Biochemist: The target is the endodeoxyribonuclease of Lauvirus lau218: MYKLTLPYPTIKKKKSLNLLSLNIYRNAHFFLLSKAKKEYAELCFAEFKKHKLVPLKGQIMLKYTLFFKGKRRRDLDNFFSITSKFFNDALVDYGIIEDDDIKVIPNIEINFGGTGDKNYVQIEILQLTK

The starting minibinder is: QELLDEEVLDEIIELLEDRDLDFFELASNLIEALFYNVDIENFSFKISVSRTEDGYYVRLRFYDFETKRYYYYEFYVDV

Predicted structure:
């Protein structure tokens, strides 16, 4: 079992860094999205290296615990859907899993973690053993 | 007293089934629909989505911080 801590993906719009919402994802230029994805992958790779992730065989479960800045819960779809897409791609690109196919990840959990001073996600990777 | 009545759950299931959603898109749409129908500021939640042969199996748990009561729901989404 691994427990990783990561920010939510961001994208630079003009001179500000914005959270990469699903709406922005659907409307942004391809090159901006490609850059955002690569930057997020680098953050993931650093976390994988820090926790010494090794290739995982068989099926895994992913548990996302979402933390939000302030008292207001923002639209959770703005943070979960894109975060999960980029994180799964990073798992494949780093060689942790061979494919983000449903046969490799048959189960996910999404939990509310709380509010505080930061927006971030904890991602637990659990190998479903036989 | 239910947090989500059967009619609301059926509407959510129909919404999810009317789309060609991948696993993570389904989870995102489910969260949006739940938060539209539940004032979640006072709840902790756990959402589990599992792939099945014909679609997805969803389990929900809500915990009301004020009343300290749990609410459980489960259903299938066929795709």
């Amino acid at each position: 079992m691994y427990k990783l801590t990561l920010p939510y993906p961001t994208i630079k719009k003009k001179k500000s860094l914005n959270l990469l919402s699903l709406n922005i994802y659907r409307n942004a230029h391809f090159f901006l999205l490609s850059k955002a994805k690569k930057e997020y992958a680098e953050l993931c790779f650093a976390e994988f290296k820090k926790h010494k992730l090794v290739p995982l065989k068989g099926q895994i479960m992913l548990k996302y615990t979402l933390f939000f800045k302030g008292k207001r819960r923002r639209d959770l779809d703005n943070f979960f859907s894109i975060t999960s897409k980029f994180f799964n791609d990073a798992l494949v690109d780093y060689g942790i899993i061979e494919d983000d196919d449903i046969k490799v990840i048959p189960n996910i959990e999404i939990n509310f973690g709380g509010t505080g001073d930061k927006n971030y996600v904890q991602i637990e990777i659990l190998q479903l053993t036989k | 007293q239910e947090l989500l009545d059967e009619e609301v759950l059926d509407e959510i299931i129909e919404l999810l089934e009317d789309r060609d959603l991948d696993f993570f898109e389904l989870a995102s749409n489910l969260i949006e629909a739940l938060f539209y129908n539940v004032d979640i500021e006072n709840f902790s939640f756990k959402i589990s989505v599992s792939r099945t042969e014909d679609g997805y199996y969803v389990r929900l748990r809500f915990y009301d911080f004020e009343t300290k009561r749990y609410y459980y729901y489960e259903f299938y989404v066929d795709v």

Structural biologist: All structures and effects on binding here are computed, not measured, and reflect how a structure prediction model judges the interface.

Biochemist: The first trial changes the binder's first strand: phenylalanine 45 to serine and arginine 51 to phenylalanine. What do the old residues touch?

Structural biologist: Phe45 lies against the target's Ile110, Asn111 and Phe112, and Arg51 against its Ile102. They pair backbones with Phe112 and Pro106, respectively. Predicted binding is essentially unchanged, so the start remains the parent. Ser45 only packs against Phe112, while Phe51 adds packing on Pro106, perhaps compensating.

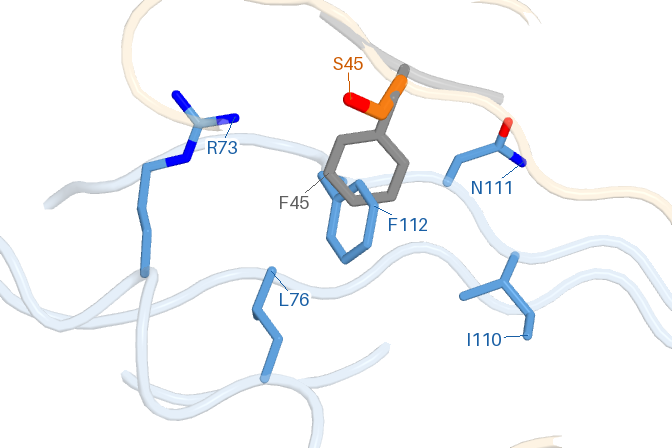
Phenylalanine 45 to serine near Ile110, Asn111 and Phe112, with old side chains gray, new ones orange and target residues blue. Dashes in these pictures mark polar contacts in a single prediction; the text follows the consensus of the predictions, so the two can differ.

Biochemist: What about phenylalanine 35 to tyrosine with phenylalanine 45 to leucine?

Structural biologist: Phe35, in the second helix, rests on target Leu76, and Phe45 spans Ile110 to Phe112. The modelled interaction holds about level, and the parent stays. Tyr35 adds a backbone hydrogen bond to Arg74, while Leu45 keeps only its Phe112 contacts, possibly an even trade.

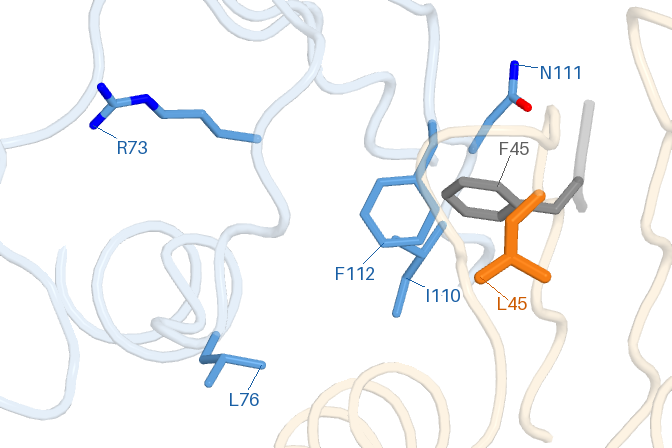
Phenylalanine 45 to leucine, with target Leu76, Ile110 and Phe112.

Biochemist: And isoleucine 31 to methionine with glutamate 32 to arginine, in that helix?

Structural biologist: Ile31 touches the target's Phe80 and Ile110, and Glu32 sits near its similarly charged Asp77. The pair is predicted to boost binding greatly, giving a new parent. Flexible Met31 also reaches Leu76 and Asp77. Arg32 turns repulsion into a salt bridge with Asp77, despite nearby target Arg26. Either or both could explain the gain.

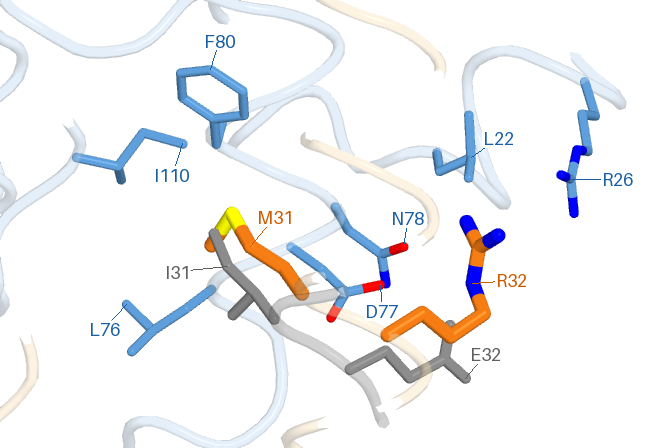
Isoleucine 31 to methionine and glutamate 32 to arginine, with target Leu76, Asp77 and Phe80.

Biochemist: Next, phenylalanine 45 to isoleucine and arginine 51 to lysine?

Structural biologist: Here Phe45 covers target Leu76 and Ile110 to Phe112, and Arg51 meets Ile102 and Pro106. This variant underperforms badly in silico. Ile45 merely grazes the target, and both positions lose their backbone pairing, suggesting a loosened strand.

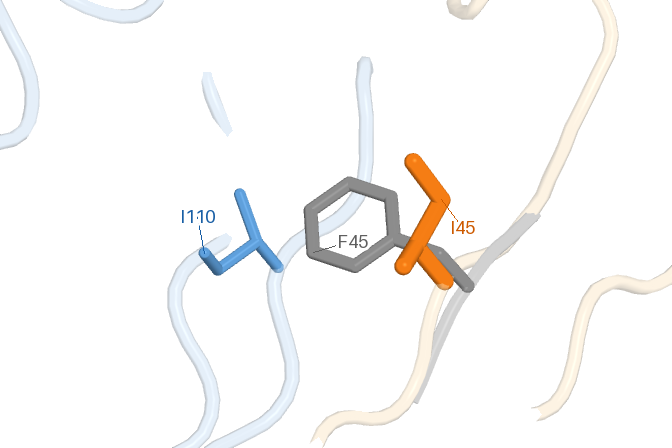
Phenylalanine 45 to isoleucine near target Ile110, with the old binder laid onto the new pose.

Biochemist: What of alanine 27 to methionine, methionine 31 to leucine, phenylalanine 45 to aspartate and valine 49 to alanine?

Structural biologist: Ala27 brushes target Phe80, Met31 and Phe45 share Leu76 and Ile110, and Val49 pairs backbones with Ile108. The modelled interaction gets far weaker, with no reliable placement of the binder. Crowding at 27 or a charge among hydrophobic residues at 45 might contribute.

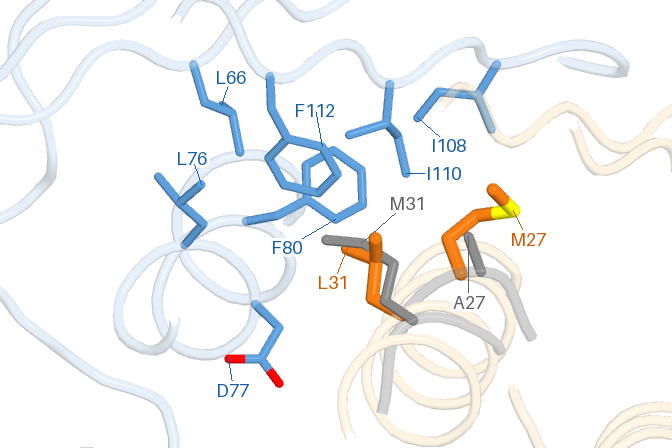
Methionine 31 to leucine and alanine 27 to methionine, with target Leu76, Phe80 and Ile110.

Biochemist: Isoleucine 47 to arginine, with tyrosine 56 to leucine?

Structural biologist: Ile47 pairs backbones with target Ile110, while Tyr56, on the binder's second strand, has no lasting target contact. This is a much poorer predicted binder, with no dependable pose. Arginine may bury a charge, though losing Tyr56 could also disturb the fold.

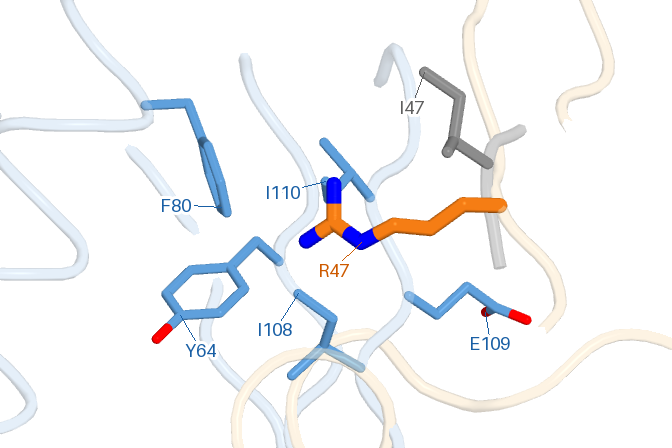
Isoleucine 47 to arginine, overlaid on the parent's pose, with target Phe80, Ile108 and Ile110.

Biochemist: How about glutamate 41 to glutamine and arginine 51 to lysine?

Structural biologist: Glu41, in a loop, makes a backbone hydrogen bond with target Arg73, and Arg51 meets Ile102 and Pro106. The replacements are predicted to diminish binding sharply. Those contacts all survive, so they don't explain it. Losing a negative charge near Arg73 is one possibility.

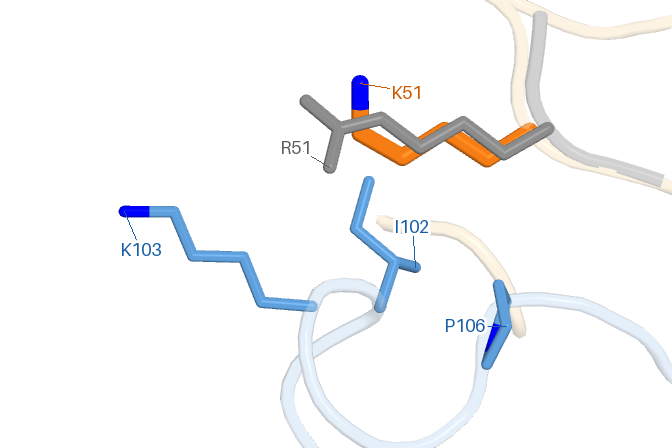
Arginine 51 to lysine, with target Ile102, Lys103 and Pro106.

Biochemist: Now phenylalanine 24 to leucine, isoleucine 40 to leucine, serine 50 to proline and arginine 51 to histidine?

Structural biologist: Helical Phe24 touches the target's Ser84, Asn88 and Ile108. Ile40 meets Arg73, Ser50 hydrogen-bonds to Asn107, and Arg51 pairs with Pro106. The modelled interaction gets much weaker. Leu24 trades Asn88 for Phe80, Leu40 and Pro50 disengage, and His51 keeps only Ile102. Proline lacks a backbone hydrogen and may distort the strand.

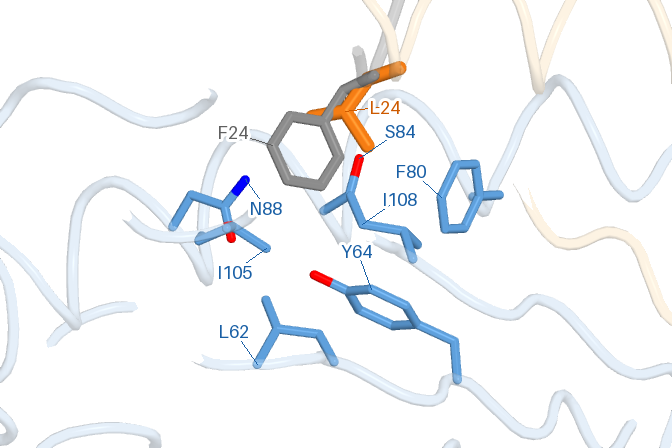
Phenylalanine 24 to leucine, with target Phe80, Ser84, Asn88 and Ile108.

Biochemist: And phenylalanine 23 to valine with valine 49 to histidine?

Structural biologist: Phe23 covers target Pro106 to Ile108, and Val49 pairs with Ile108. The variant underperforms severely in silico, and its position is uncertain. Valine may be too small at 23, or histidine too polar beside Ile108.

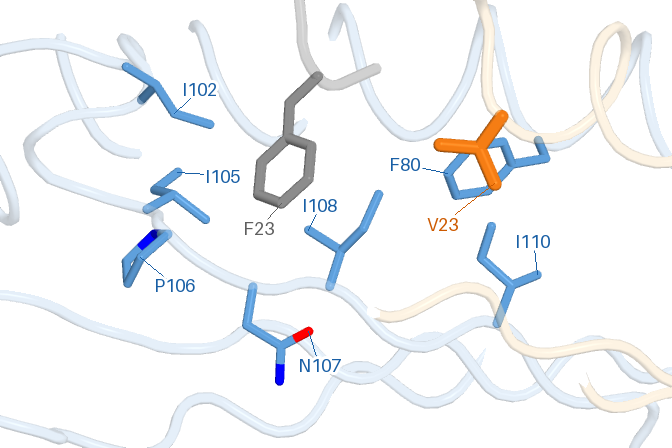
Phenylalanine 23 to valine, overlaid on the parent's pose, with target Pro106, Asn107 and Ile108.

Biochemist: Then isoleucine 40 to aspartate and arginine 51 to leucine?

Structural biologist: Ile40 packs and hydrogen-bonds with target Arg73, while Arg51 lies against Ile102 and Pro106. The result is a poorer predicted binder. Leu51 preserves those contacts, but Asp40 keeps only the backbone bond and forms no salt bridge. The lost packing may matter.

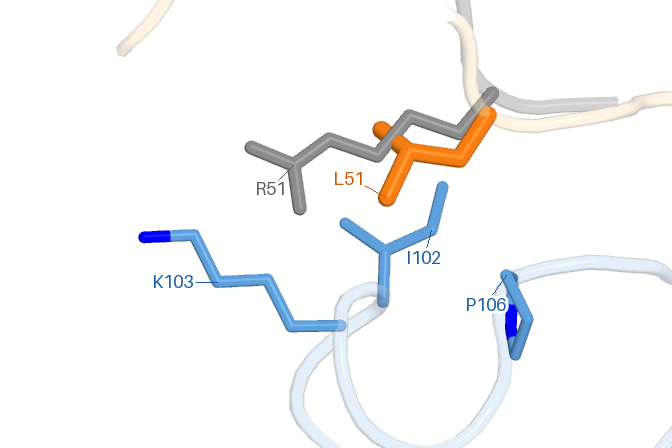
Arginine 51 to leucine, with target Ile102, Lys103 and Pro106.

Biochemist: What about phenylalanine 24 to methionine, isoleucine 40 to valine, phenylalanine 43 to asparagine and phenylalanine 45 to tryptophan?

Structural biologist: Phe24 reaches target Asn88, Ile40 and Phe43 make backbone bonds to Arg73, and Phe45 extends from Leu76 to Phe112. Together these are predicted to diminish binding greatly. Met24 loses Asn88, Trp45 loses Leu76, and Val40 and Asn43 both release Arg73. The cost may be spread among them.

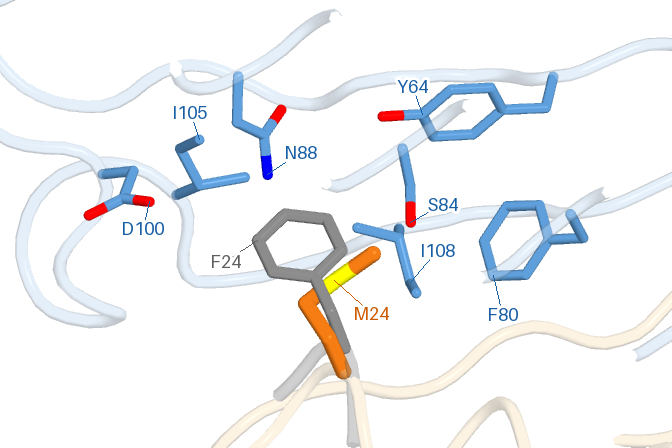
Phenylalanine 24 to methionine, with target Phe80, Ser84, Asn88 and Ile108.

Biochemist: In the loop, glutamate 41 to tryptophan and asparagine 42 to isoleucine?

Structural biologist: Glu41 has its backbone bond to target Arg73, which Asn42 only skims. The modelled interaction gets weaker. Trp41 lies along Lys71, Arg72 and Arg73 without that bond, and Ile42 makes no stable contact. This basic stretch seems to prefer an acid to added bulk.

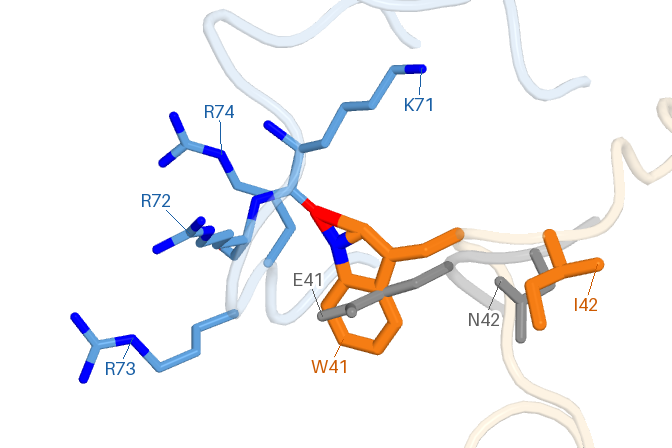
Glutamate 41 to tryptophan and asparagine 42 to isoleucine, with target Lys71 to Arg74.

Biochemist: Methionine 31 to leucine, phenylalanine 45 to glutamine, serine 50 to proline and phenylalanine 65 to leucine?

Structural biologist: Met31 and Phe45 contact target Leu76 and Ile110, Ser50 bonds to Asn107, and Phe65, in a loop, touches Phe112. This is a far poorer predicted binder, lacking any trustworthy pose. Reduced hydrophobic packing and a proline in the strand are plausible, inseparable causes.

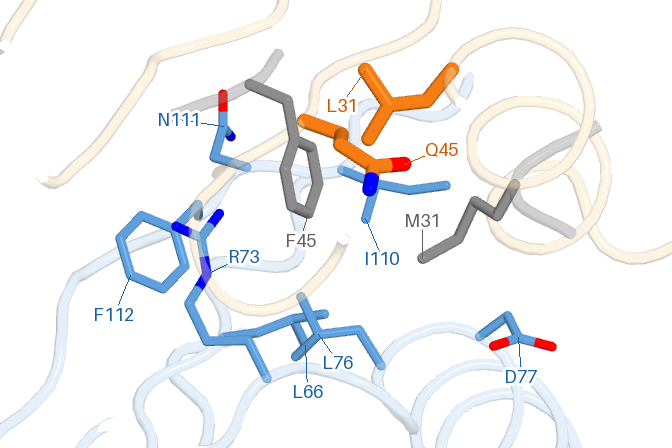
Methionine 31 to leucine and phenylalanine 45 to glutamine, overlaid on the parent's pose, with target Leu76, Ile110 and Phe112.

Biochemist: How do phenylalanine 23 to isoleucine and glutamate 41 to aspartate fare?

Structural biologist: Phe23 sits over target Pro106 to Ile108, and Glu41 makes its backbone bond with Arg73. The variant outperforms by a wide margin in silico and becomes the parent. Ile23 exchanges Pro106 for Ile102, and Asp41 forms a salt bridge with Arg73 while bonding to its backbone. The shorter acid may be better positioned, though both replacements could contribute.

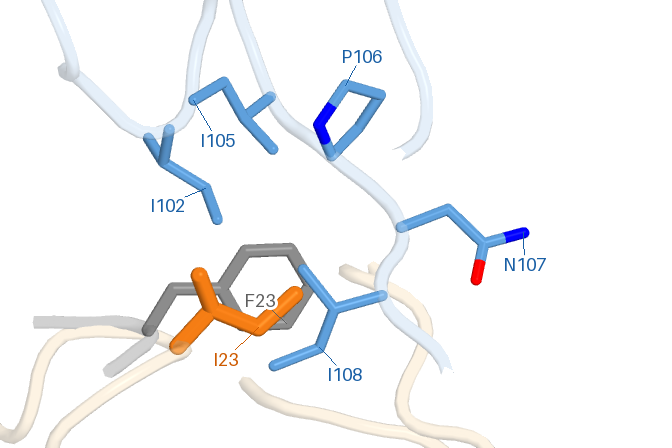
Phenylalanine 23 to isoleucine, with target Ile102, Asn107 and Ile108.

Biochemist: Along the strand, phenylalanine 45 to isoleucine, serine 48 to asparagine, valine 49 to isoleucine and arginine 51 to lysine?

Structural biologist: Phe45, Val49 and Arg51 pair with the target's Phe112, Ile108 and Pro106, while Ser48 grazes Ile108 and Glu109. The modelled interaction gets stronger, making this the parent. The pairing persists, Asn48 hydrogen-bonds to Asn107 and Glu109, and Ile49 adds a backbone bond to Asn107. Those bonds may help. Ile45 and Lys51 fare badly together in an earlier parent, so context evidently matters.

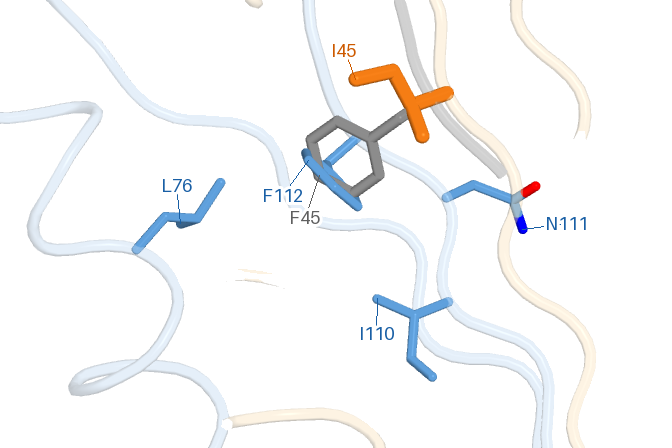
Phenylalanine 45 to isoleucine, with target Leu76, Ile110 and Phe112.

Biochemist: And serine 28 to alanine with lysine 46 to arginine?

Structural biologist: Helical Ser28 hydrogen-bonds to the backbone of target Asp77, and Lys46 lies against Glu109 and Asn111. Predicted binding hardly moves, so the parent stays. Arg46 gains a salt bridge to Glu109 and a hydrogen bond to Asn111, perhaps offsetting the bond Ala28 loses.

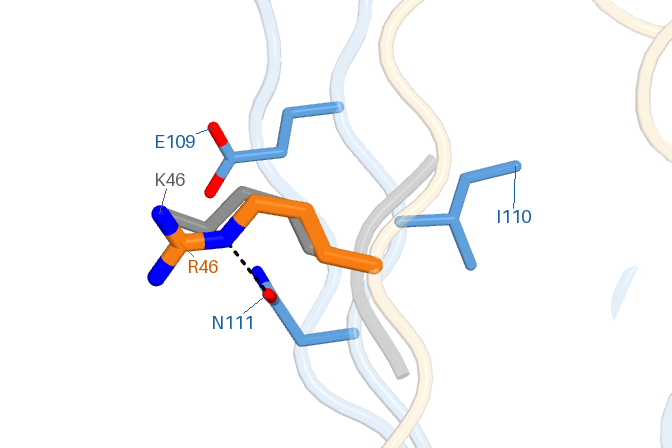
Lysine 46 to arginine, with target Glu109, Ile110 and Asn111.

Biochemist: What about isoleucine 45 to leucine, isoleucine 47 to valine, asparagine 48 to threonine and serine 50 to threonine?

Structural biologist: Ile45 and Ile47 both press on target Phe112, Asn48 bonds to Asn107 and Glu109, and Ser50 touches Asn107. The variant underperforms heavily in silico. Leu45 and Val47 keep their backbone pairing but lose packing on Phe112, and Thr48 loses its hydrogen bonds. Thr50's new bond to Asn107 apparently cannot compensate.

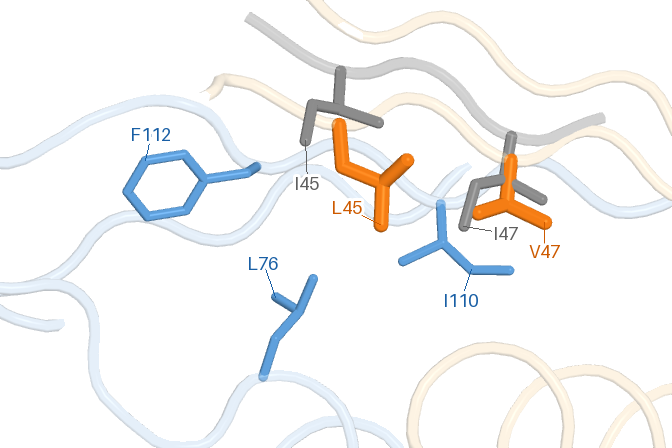
Isoleucine 47 to valine and isoleucine 45 to leucine, with target Leu76, Ile110 and Phe112.

Biochemist: Which design is best overall?

Structural biologist: The parent carrying Ile23, Met31, Arg32, Asp41, Ile45, Asn48, Ile49 and Lys51 is a far better predicted binder than the start, with a confidently modelled interface: QELLDEEVLDEIIELLEDRDLDIFELASNLMRALFYNVDIDNFSIKINISKTEDGYYVRLRFYDFETKRYYYYEFYVDV

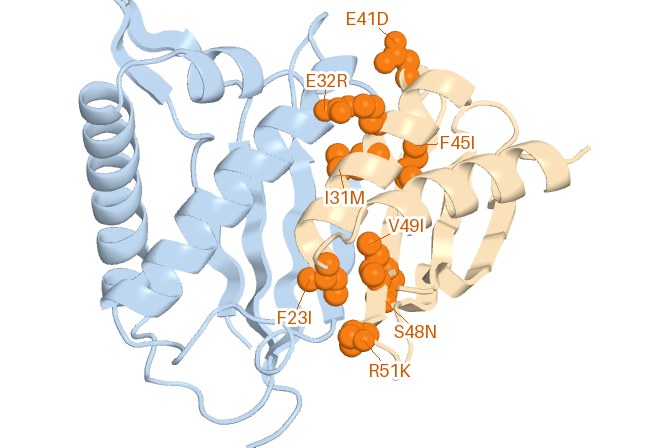
The final complex, with the target pale blue, the binder pale orange and side chains that differ from the start as orange spheres.

Biochemist: So what does this target want from a binder?

Structural biologist: The predictions favor a strand, binder positions 43 to 51, paired with the target's backbone from Pro106 to Gly114. They favor isoleucines at 47 and 49 and a hydrogen-bonding asparagine at 48, while 45 and 51 accept various side chains depending on context.

Alongside it, they favor a helix whose hydrophobic Ile23, Phe24, Met31 and Phe35 cover the target's Ile102, Ile108, Phe80, Leu76 and Phe112, with a small residue at 27. Charges are best matched: binder Arg32 to target Asp77, and binder Asp41 to target Arg73, with Ile40 packing beside it.

They argue against proline at 50, charged or polar residues at 47 and 49, losing the acid at 41, and replacing Phe24 or Ile40. Every replacement comes with others, so these preferences remain inferences.